# Editing a helical minibinder against a head-tail adaptor protein

The starting design is an 88-residue minibinder that lays two helices against a head-tail adaptor protein from Alphaproteobacteria.

Target: MTSLLEGRLASIIGNALVKSKLPYTLIIPRTEATSERPPDLPTWETWEPEEETTEHEFLGFVDTYSDFLVGKGVVDADDVKIVLIQSEMPFRPLKSDVIKARGQTYTIIDISEDPAKATLEIRAKG

Starting design: SEDEDEDWEDDERRRKASKLFSMLEEIHDLAWEYQELEKKTDDKGSDDDGPDDDDDDKEEKKLEDALKKLEEDLEEFEEFVEEISEED

Co-folded model of the target and the binder:
């Protein structure tokens, strides 16, 4: 048992975070076209596809950045840190996604990953 | 305004999350340190030109100590999780 870092660390951290009951459900909606452009429509003509939004569930929580980071201008005062548990992610968020949490909607500014790949840290703005 | 005391429950939850995240960052720092120590040991591995085992013992001890510290921090992390989960 010499390889604590062979994913065991990520599993321990993920399980503990879920057990803590601090994470809660966050929603990332994805909008997909449910109709296709008619094949006989000329490519230069505008077409408005039918769209359907699916709300995907993630597990995580919202935190704030320190006054130190805000004072240095690294983040804005109204930025939040959203931490997602990677083992509970249905897909990896993109910067074009939005995150809904407890009645608030956040836009994604930046995404970073911890070295153990247990969590995904998202800088967001509400 | 600063007089909204209904946010005390959210403040406590945020404080617990911040402490948990701080412990997690320390664990990640130790994991990086361990990885660097392990890489340093591997780089020395192929040119064994003699039985000089004083320095090798110290490097192996450092790696063992780093792993032990990491395991201790993981235990503290898990104990804190148990503590806050029992409050519900």
């Amino acid at each position: 048992m010499t390889s604590l870092l062979e994913g065991r660390l990520a599993s321990i951290i993920g399980n503990a975070l879920v057990k803590s009951k601090l994470p809660y459900t966050l929603i990332i909606p994805r909008t997909e076209a449910t109709s296709e452009r008619p094949p006989d429509l000329p490519t230069w003509e505008t077409w408005e596809p039918e769209e359907e939004t699916t709300e995907h569930e993630f597990l995580g929580f919202v935190d704030t950045y320190s006054d130190f980071l805000v004072g240095k201008g690294v983040v804005d005062a109204d930025d939040v840190k959203i931490v997602l548990i990677q083992s509970e992610m249905p897909f990896r968020p993109l910067k074009s996604d939005v995150i809904k949490a407890r009645g608030q909607t956040y836009t994604i500014i930046d995404i970073s990953e911890d070295p153990a790949k247990a969590t995904l840290e998202i800088r967001a703005k509400g | 305004s600063e007089d909204e005391d209904e946010d005390w429950e959210d403040d406590e939850r945020r404080r617990k999350a911040s402490k948990l995240f701080s412990m997690l960052e320390e664990i990640h720092d130790l994991a990086w340190e361990y990885q660097e120590l392990e890489k340093k040991t591997d780089d020395k591995g192929s040119d064994d030109d003699g039985p000089d085992d004083d320095d090798d013992d110290k490097e192996e001890k450092k790696l063992e100590d780093a792993l032990k510290k990491l395991e201790e921090d993981l235990e503290e992390f898990e104990e804190f999780v148990e503590e806050i989960s029992e409050e519900d």

The binder's first helix stretches from target K21 and L22, past the strand residues K81 and V83, to the loop holding D114 and P115. Its second helix follows a largely nonpolar target helix from L9 to S20.

All structures and outcomes below are predictions from a model, with no experiment behind them. Each mutant is compared with the parent sequence, the best design so far. Edits always name binder residues.

## 1. L74->V + I84->V

In the second helix, L74 rests on target L9, and I84 on target S20. The mutant scores about level with the starting design, which remains the parent sequence. Both valines only graze the target, so a little lost packing seems tolerable here.

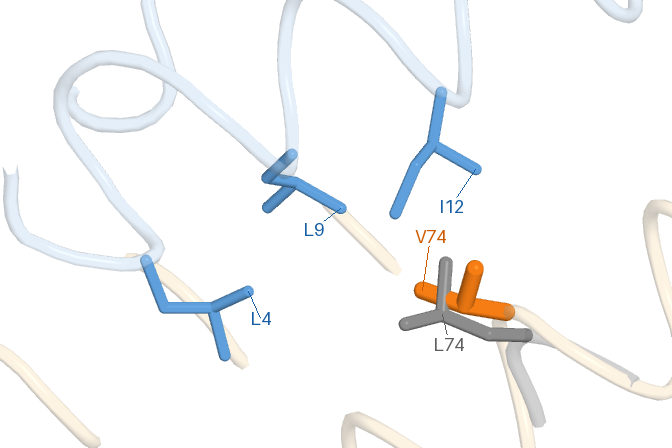
L74->V near target L4, L9 and I12, with the old side chain gray, the new one orange and target residues blue. Only one of the repeated predictions is pictured each time, with dashes for its possible hydrogen bonds; the text counts only contacts that most of the models share.

## 2. A31->L + E78->V

A31 hardly reaches target L5 and L9, while E78 lies against target I12. The pair is predicted to improve binding and is carried forward. L31 bridges target L9 and the D114–A116 loop, whereas V78 makes only light contact. Leucine probably fills space that alanine left empty, though removing a charge beside target I12 may also contribute.

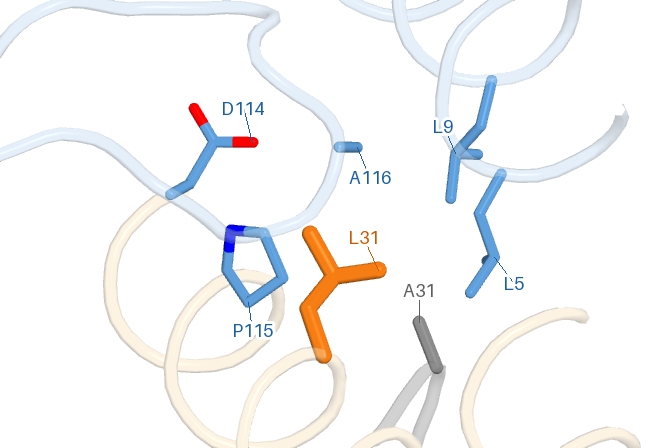
A31->L among target L5, L9, D114, P115 and A116.

## 3. A17->R + L70->I

A17 touches target L22, and L70 brushes target L5 and L9. This mutant scores above the parent sequence and replaces it. R17 hydrogen-bonds to the backbone of target L22 and lies along Y24 and F61, while I70 has no lasting contact. Arginine's long stem and polar tip plausibly explain the gain, despite the nearby positive charge of target R102.

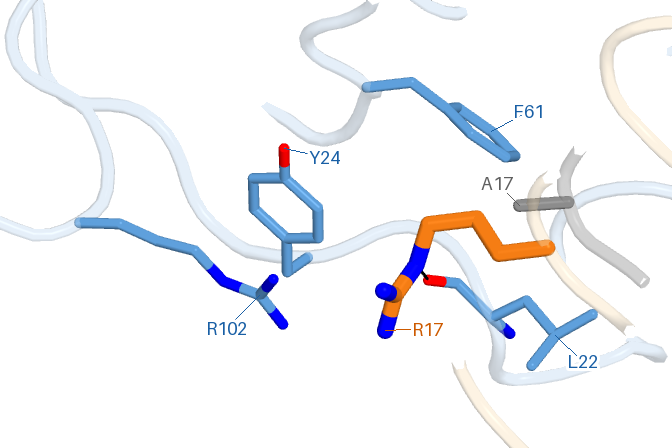
A17->R with target L22, Y24, F61 and R102.

## 4. L20->M + E71->D

L20 nestles against target L17 and L22; E71 has no regular partner. The edits are expected to hurt badly and are dropped. The model cannot place this binder reliably, so contacts offer no explanation. Flexible methionine may fit less snugly, or aspartate, a poor helix former, may weaken the second helix.

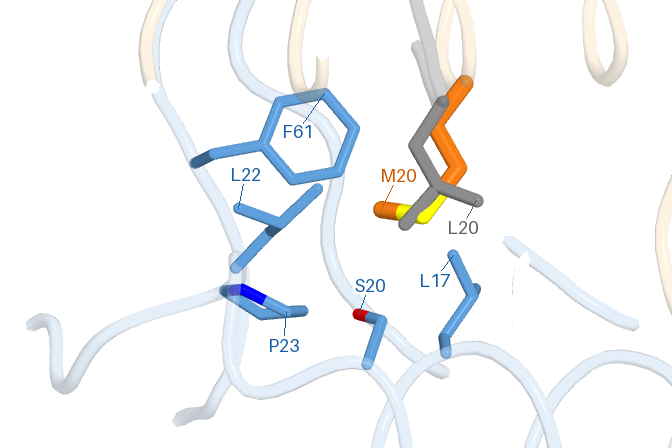
L20->M beside target L17, S20, L22, P23 and F61.

## 5. F21->L + E26->A

F21 covers target F61, D63, K81 and V83, while E26 makes no consistent contact. Predicted binding improves greatly, and both edits enter the parent sequence. L21 keeps only target F61 and D63, A26 stays off the interface, and binder R17 gains a hydrogen bond to target Y24. The smaller leucine may let the helix settle better, and alanine may stabilize it, but their effects cannot be separated.

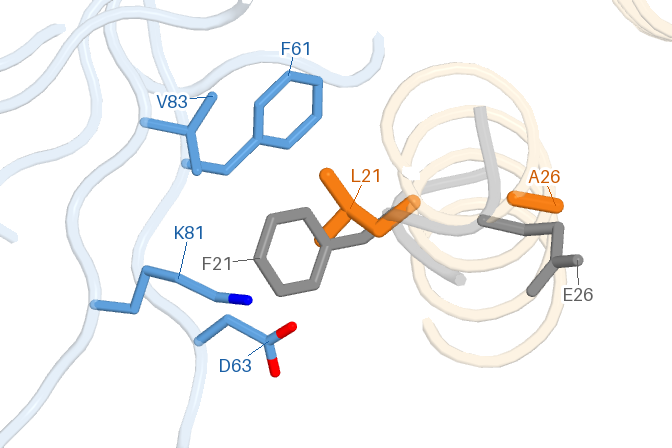
F21->L + E26->A, shown with target F61, D63, K81 and V83.

## 6. H28->R + L63->W

H28 leans on target D114, and L63 lies off the interface. The mutant scores below the parent sequence and is set aside. R28 forms salt bridges with target D114 and E121 and a hydrogen bond to T119; W63 finds no partner. These attractive contacts do not explain the decline, although pairing charges does carry a cost in displaced water.

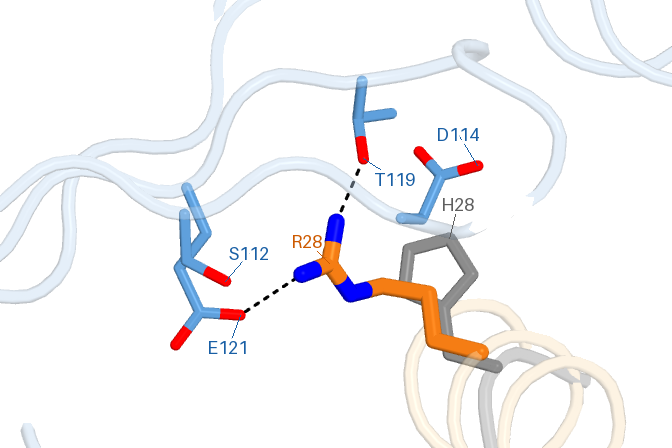
H28->R near target S112, D114, T119 and E121.

## 7. R17->K + L20->K

R17 hydrogen-bonds to target Y24 and the L22 backbone, and L20 sits among target L17, L22 and F61. Together the lysines are predicted to impair binding severely, and neither is kept. The binder shifts: K17 merely skims target V62, K20 retains only L22, and binder R13 loses its bond to the target K21 backbone. Lost hydrogen bonds and a charge on a nonpolar patch are both likely costs.

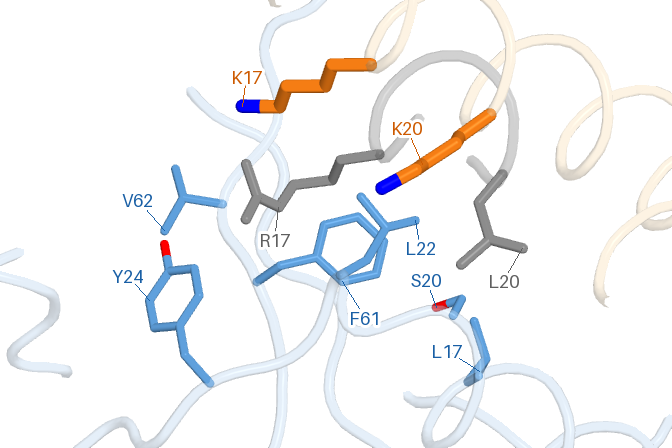
L20->K + R17->K with target L17, S20, L22, Y24, F61 and V62.

## 8. H28->K + I84->M

H28 contacts target D114, and I84 now rests on target S20 and L22. The combination is expected to hurt, so the parent sequence stands. M84 keeps the same neighbors, while K28 bonds to target T119 and E121. However, binder E25 now lies near target E121, a possible repulsion. As with arginine, a new salt bridge from position 28 brings no net benefit.

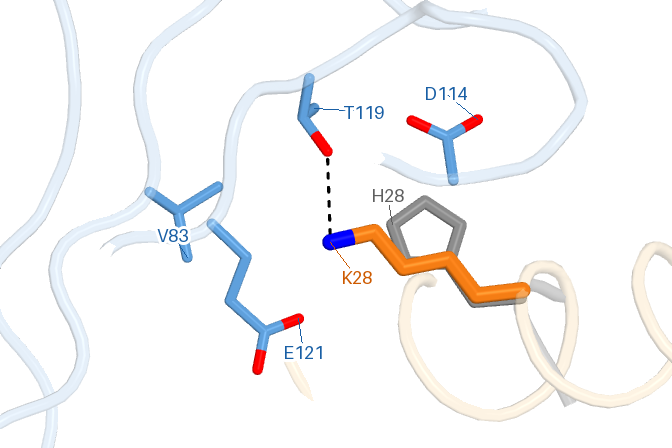
H28->K near target V83, D114, T119 and E121.

## 9. R17->K + Q35->E

R17 ties together target L22, Y24 and F61, while Q35 lies on target P115. This mutant falls far below the parent sequence and is discarded. K17 still touches target F61 but bonds to the V62 backbone instead, and E35 scarcely reaches P115. Both mutants carrying K17 fare poorly, suggesting that lysine cannot reproduce the bonds of arginine's broad, flat tip.

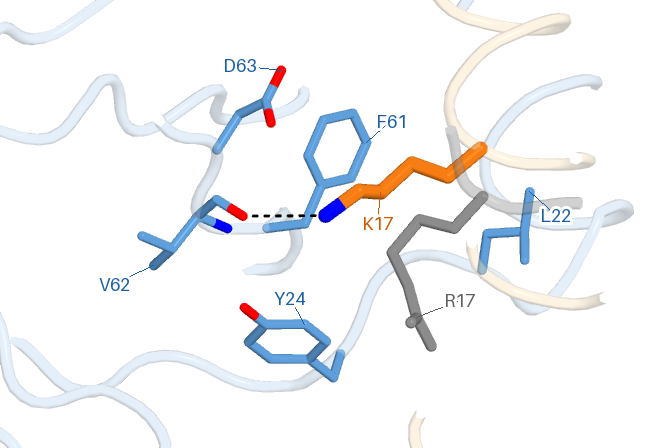
R17->K with target L22, Y24, F61, V62 and D63.

## 10. L31->F + E71->D

L31 sits between target L9 and P115; E71 has no stable contact. Predicted binding is much poorer, and the edits are rejected. F31 additionally reaches target L5, E6 and A116, and D71 grazes R8, but binder R13 and R17 lose their hydrogen bonds to the target K21–Y24 stretch. The ring may lever the helix out of position. D71 is also suspect, since it appeared in mutant 4.

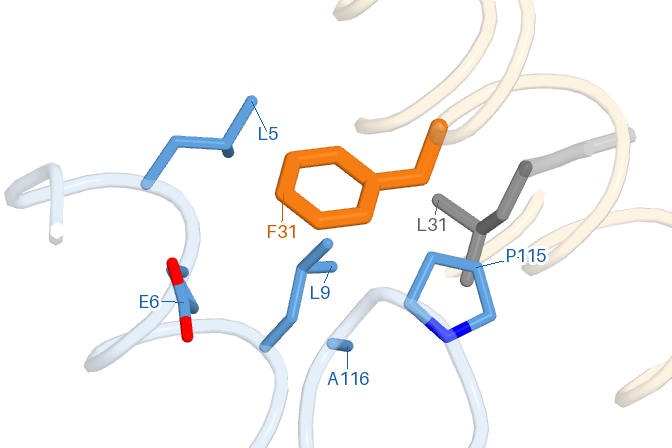
L31->F among target L5, E6, L9, P115 and A116.

## 11. L31->I + F77->D

L31 packs against target L9 and P115, and F77 spreads over target I13, A16 and L17. The pair is expected to hurt severely and is not retained. No dependable binding arrangement emerges. Aspartate would put a charge against a nonpolar surface, the likelier problem, though isoleucine may also fit poorly.

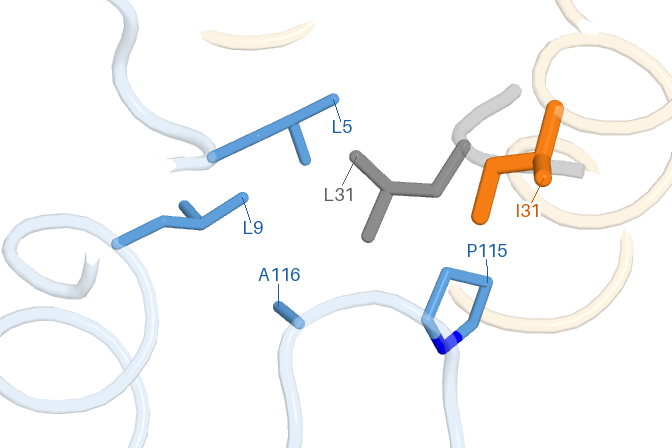
L31->I laid onto the parent sequence's pose, with target L5, L9, P115 and A116.

## 12. L21->F + F77->I

L21 meets target F61 and D63, while F77 lies on the target helix around A16. The mutant scores far below the parent sequence, which is kept. Its placement is uncertain. Earlier designs docked with F21, so suspicion falls partly on isoleucine, which branches near the backbone and may not reach target I13.

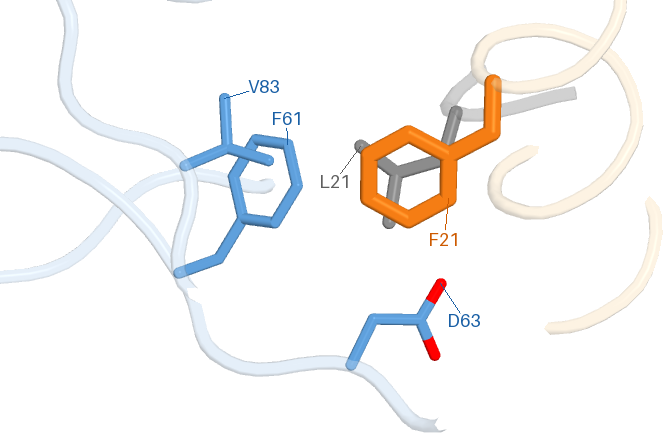
L21->F beside target F61, D63 and V83.

## 13. L21->P + L31->Y

In the first helix, L21 touches target F61 and D63, and L31 touches target L9 and P115. These edits are predicted to impair binding greatly and are abandoned. The model finds no convincing complex. Proline lacks the backbone hydrogen a helix needs, and tyrosine may crowd the target loop; either could be responsible.

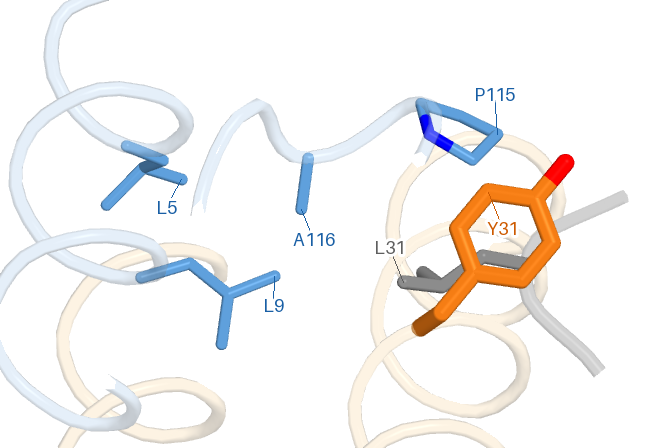
L31->Y near target L5, L9, P115 and A116.

## 14. K16->D + F77->M

K16 lies against target L22, and F77 against target I13, A16 and L17. Predicted binding is essentially unchanged, and the parent sequence stays. D16 still touches target L22, while M77 holds on to I13 alone. Position 16 apparently tolerates a charge reversal, and a long, flexible nonpolar chain seems able to replace the ring at 77.

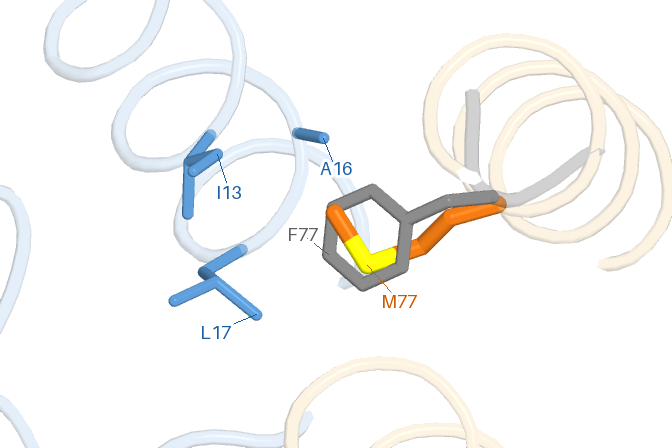
F77->M with target I13, A16 and L17.

## 15. E71->L + V81->Y

E71 has no fixed partner, whereas V81 tucks against target A16, K19 and S20. The edits are expected to hurt greatly and go no further. The binder cannot be docked with confidence. Tyrosine may be too large where the helices approach closely, although losing E71 could also matter.

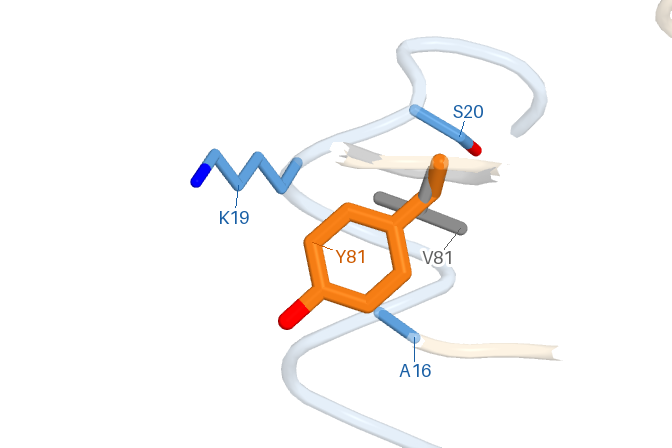
V81->Y beside target A16, K19 and S20.

## 16. Y34->A + I84->Y

Y34 rests on target L5, and I84 on target S20 and L22. The result scores well below the parent sequence, by a large margin, and is dropped. A34 still touches target L5, but Y84 loses steady contact, and binder R13 and R17 lose their bonds to the target K21 and L22 backbone. A bulky ring at 84 may disturb this end of the interface, though the loss of Y34 is not ruled out.

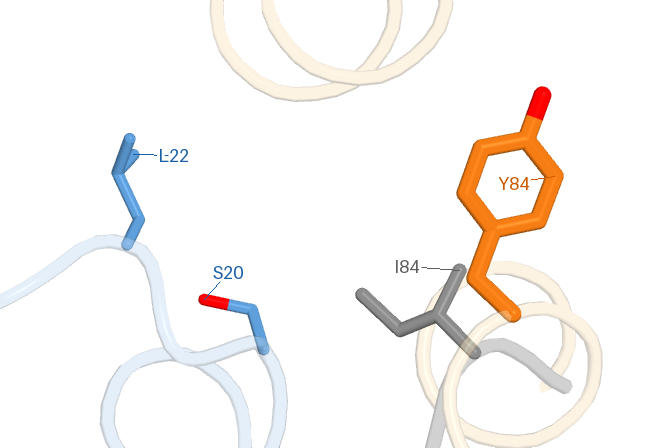
I84->Y near target S20 and L22.

## 17. L21->N + V78->A

L21 packs against target F61 and D63, and V78 lightly touches target I12. The mutant is predicted to impair binding and is not adopted. N21 hydrogen-bonds to target D63 and K81, while A78 loses contact. Binder R17 gives up its bond to target Y24, and binder L20 and L74 lose some packing. The new polar bonds apparently do not repay these losses.

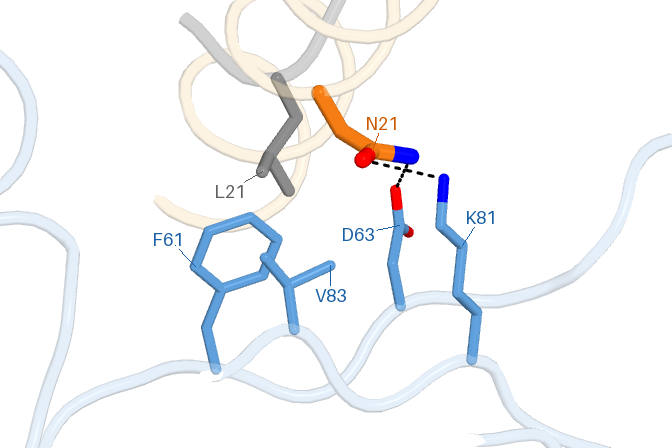
L21->N with target F61, D63, K81 and V83.

## 18. L74->H + F77->L

L74 covers target L9 and I12, and F77 covers target I13, A16 and L17. This pair scores far below the parent sequence and is rejected. H74 keeps its neighbors, but L77 only brushes target A16. Unlike methionine, leucine fails to reach target I13, which may be decisive; polar histidine may also suit its nonpolar surroundings poorly.

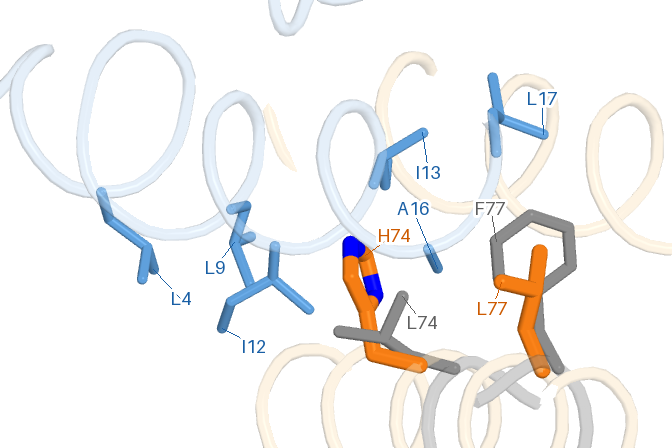
L74->H + F77->L along target L4, L9, I12, I13, A16 and L17.

## 19. R13->W + L31->V

R13 bonds to the target K21 backbone and touches L22, while L31 spans target L9 and P115. The edits are expected to hurt, leaving the parent sequence in place. W13 packs on target K21 and L22 without the hydrogen bond, and V31 contacts the P115 loop but misses L9. Binder R17 also swings toward target V62 and D63. Either edit could have loosened the fit.

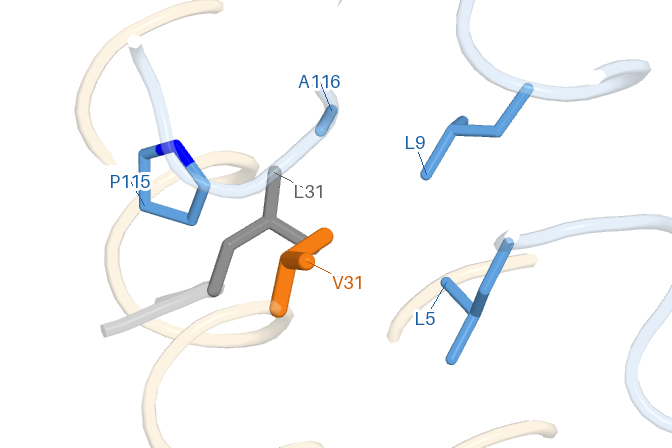
L31->V among target L5, L9, P115 and A116.

## The best design

Mutant 5 is the best overall, carrying A17->R + F21->L + E26->A + A31->L + L70->I + E78->V. It scores far above the starting design, and its interface is modelled with confidence.

Final sequence: SEDEDEDWEDDERRRKRSKLLSMLEAIHDLLWEYQELEKKTDDKGSDDDGPDDDDDDKEEKKLEDALKKIEEDLEEFVEFVEEISEED

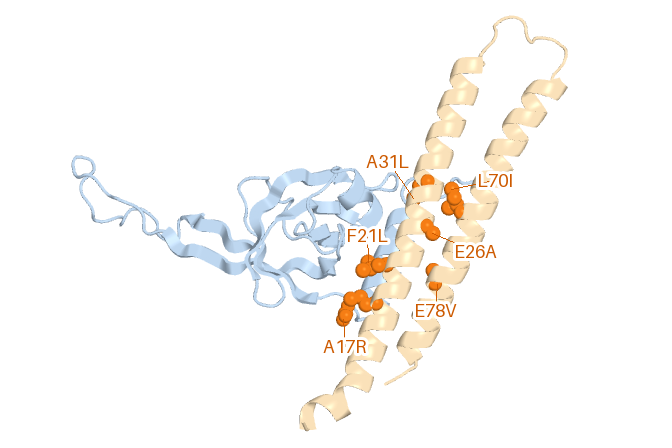
The final complex, with the target pale blue, the binder pale orange and side chains that differ from the start as orange spheres.

## What this target wants

Because the edits came in pairs, these preferences are inferences. On the binder's first helix, the predictions favor arginines at 13 and 17, bonding to the target K21–Y24 stretch. They favor leucines at 20 and 21, around target L22 and F61, and at 31, between target L9 and P115. Histidine at 28 fares better than longer cationic residues.

On the second helix, they favor a nonpolar surface facing the target helix: phenylalanine or methionine at 77 to reach target I13, valine at 81, and compact aliphatic residues at 74 and 84. E71 is safest left alone, since every mutant that changes it does much worse.

The predictions disfavor lysine at 17, charges on the nonpolar patches, proline within a helix, and aromatic rings at 21, 31, 81 or 84. Extra contacts are no guarantee of better predicted binding, especially when they displace the arginines' hydrogen bonds.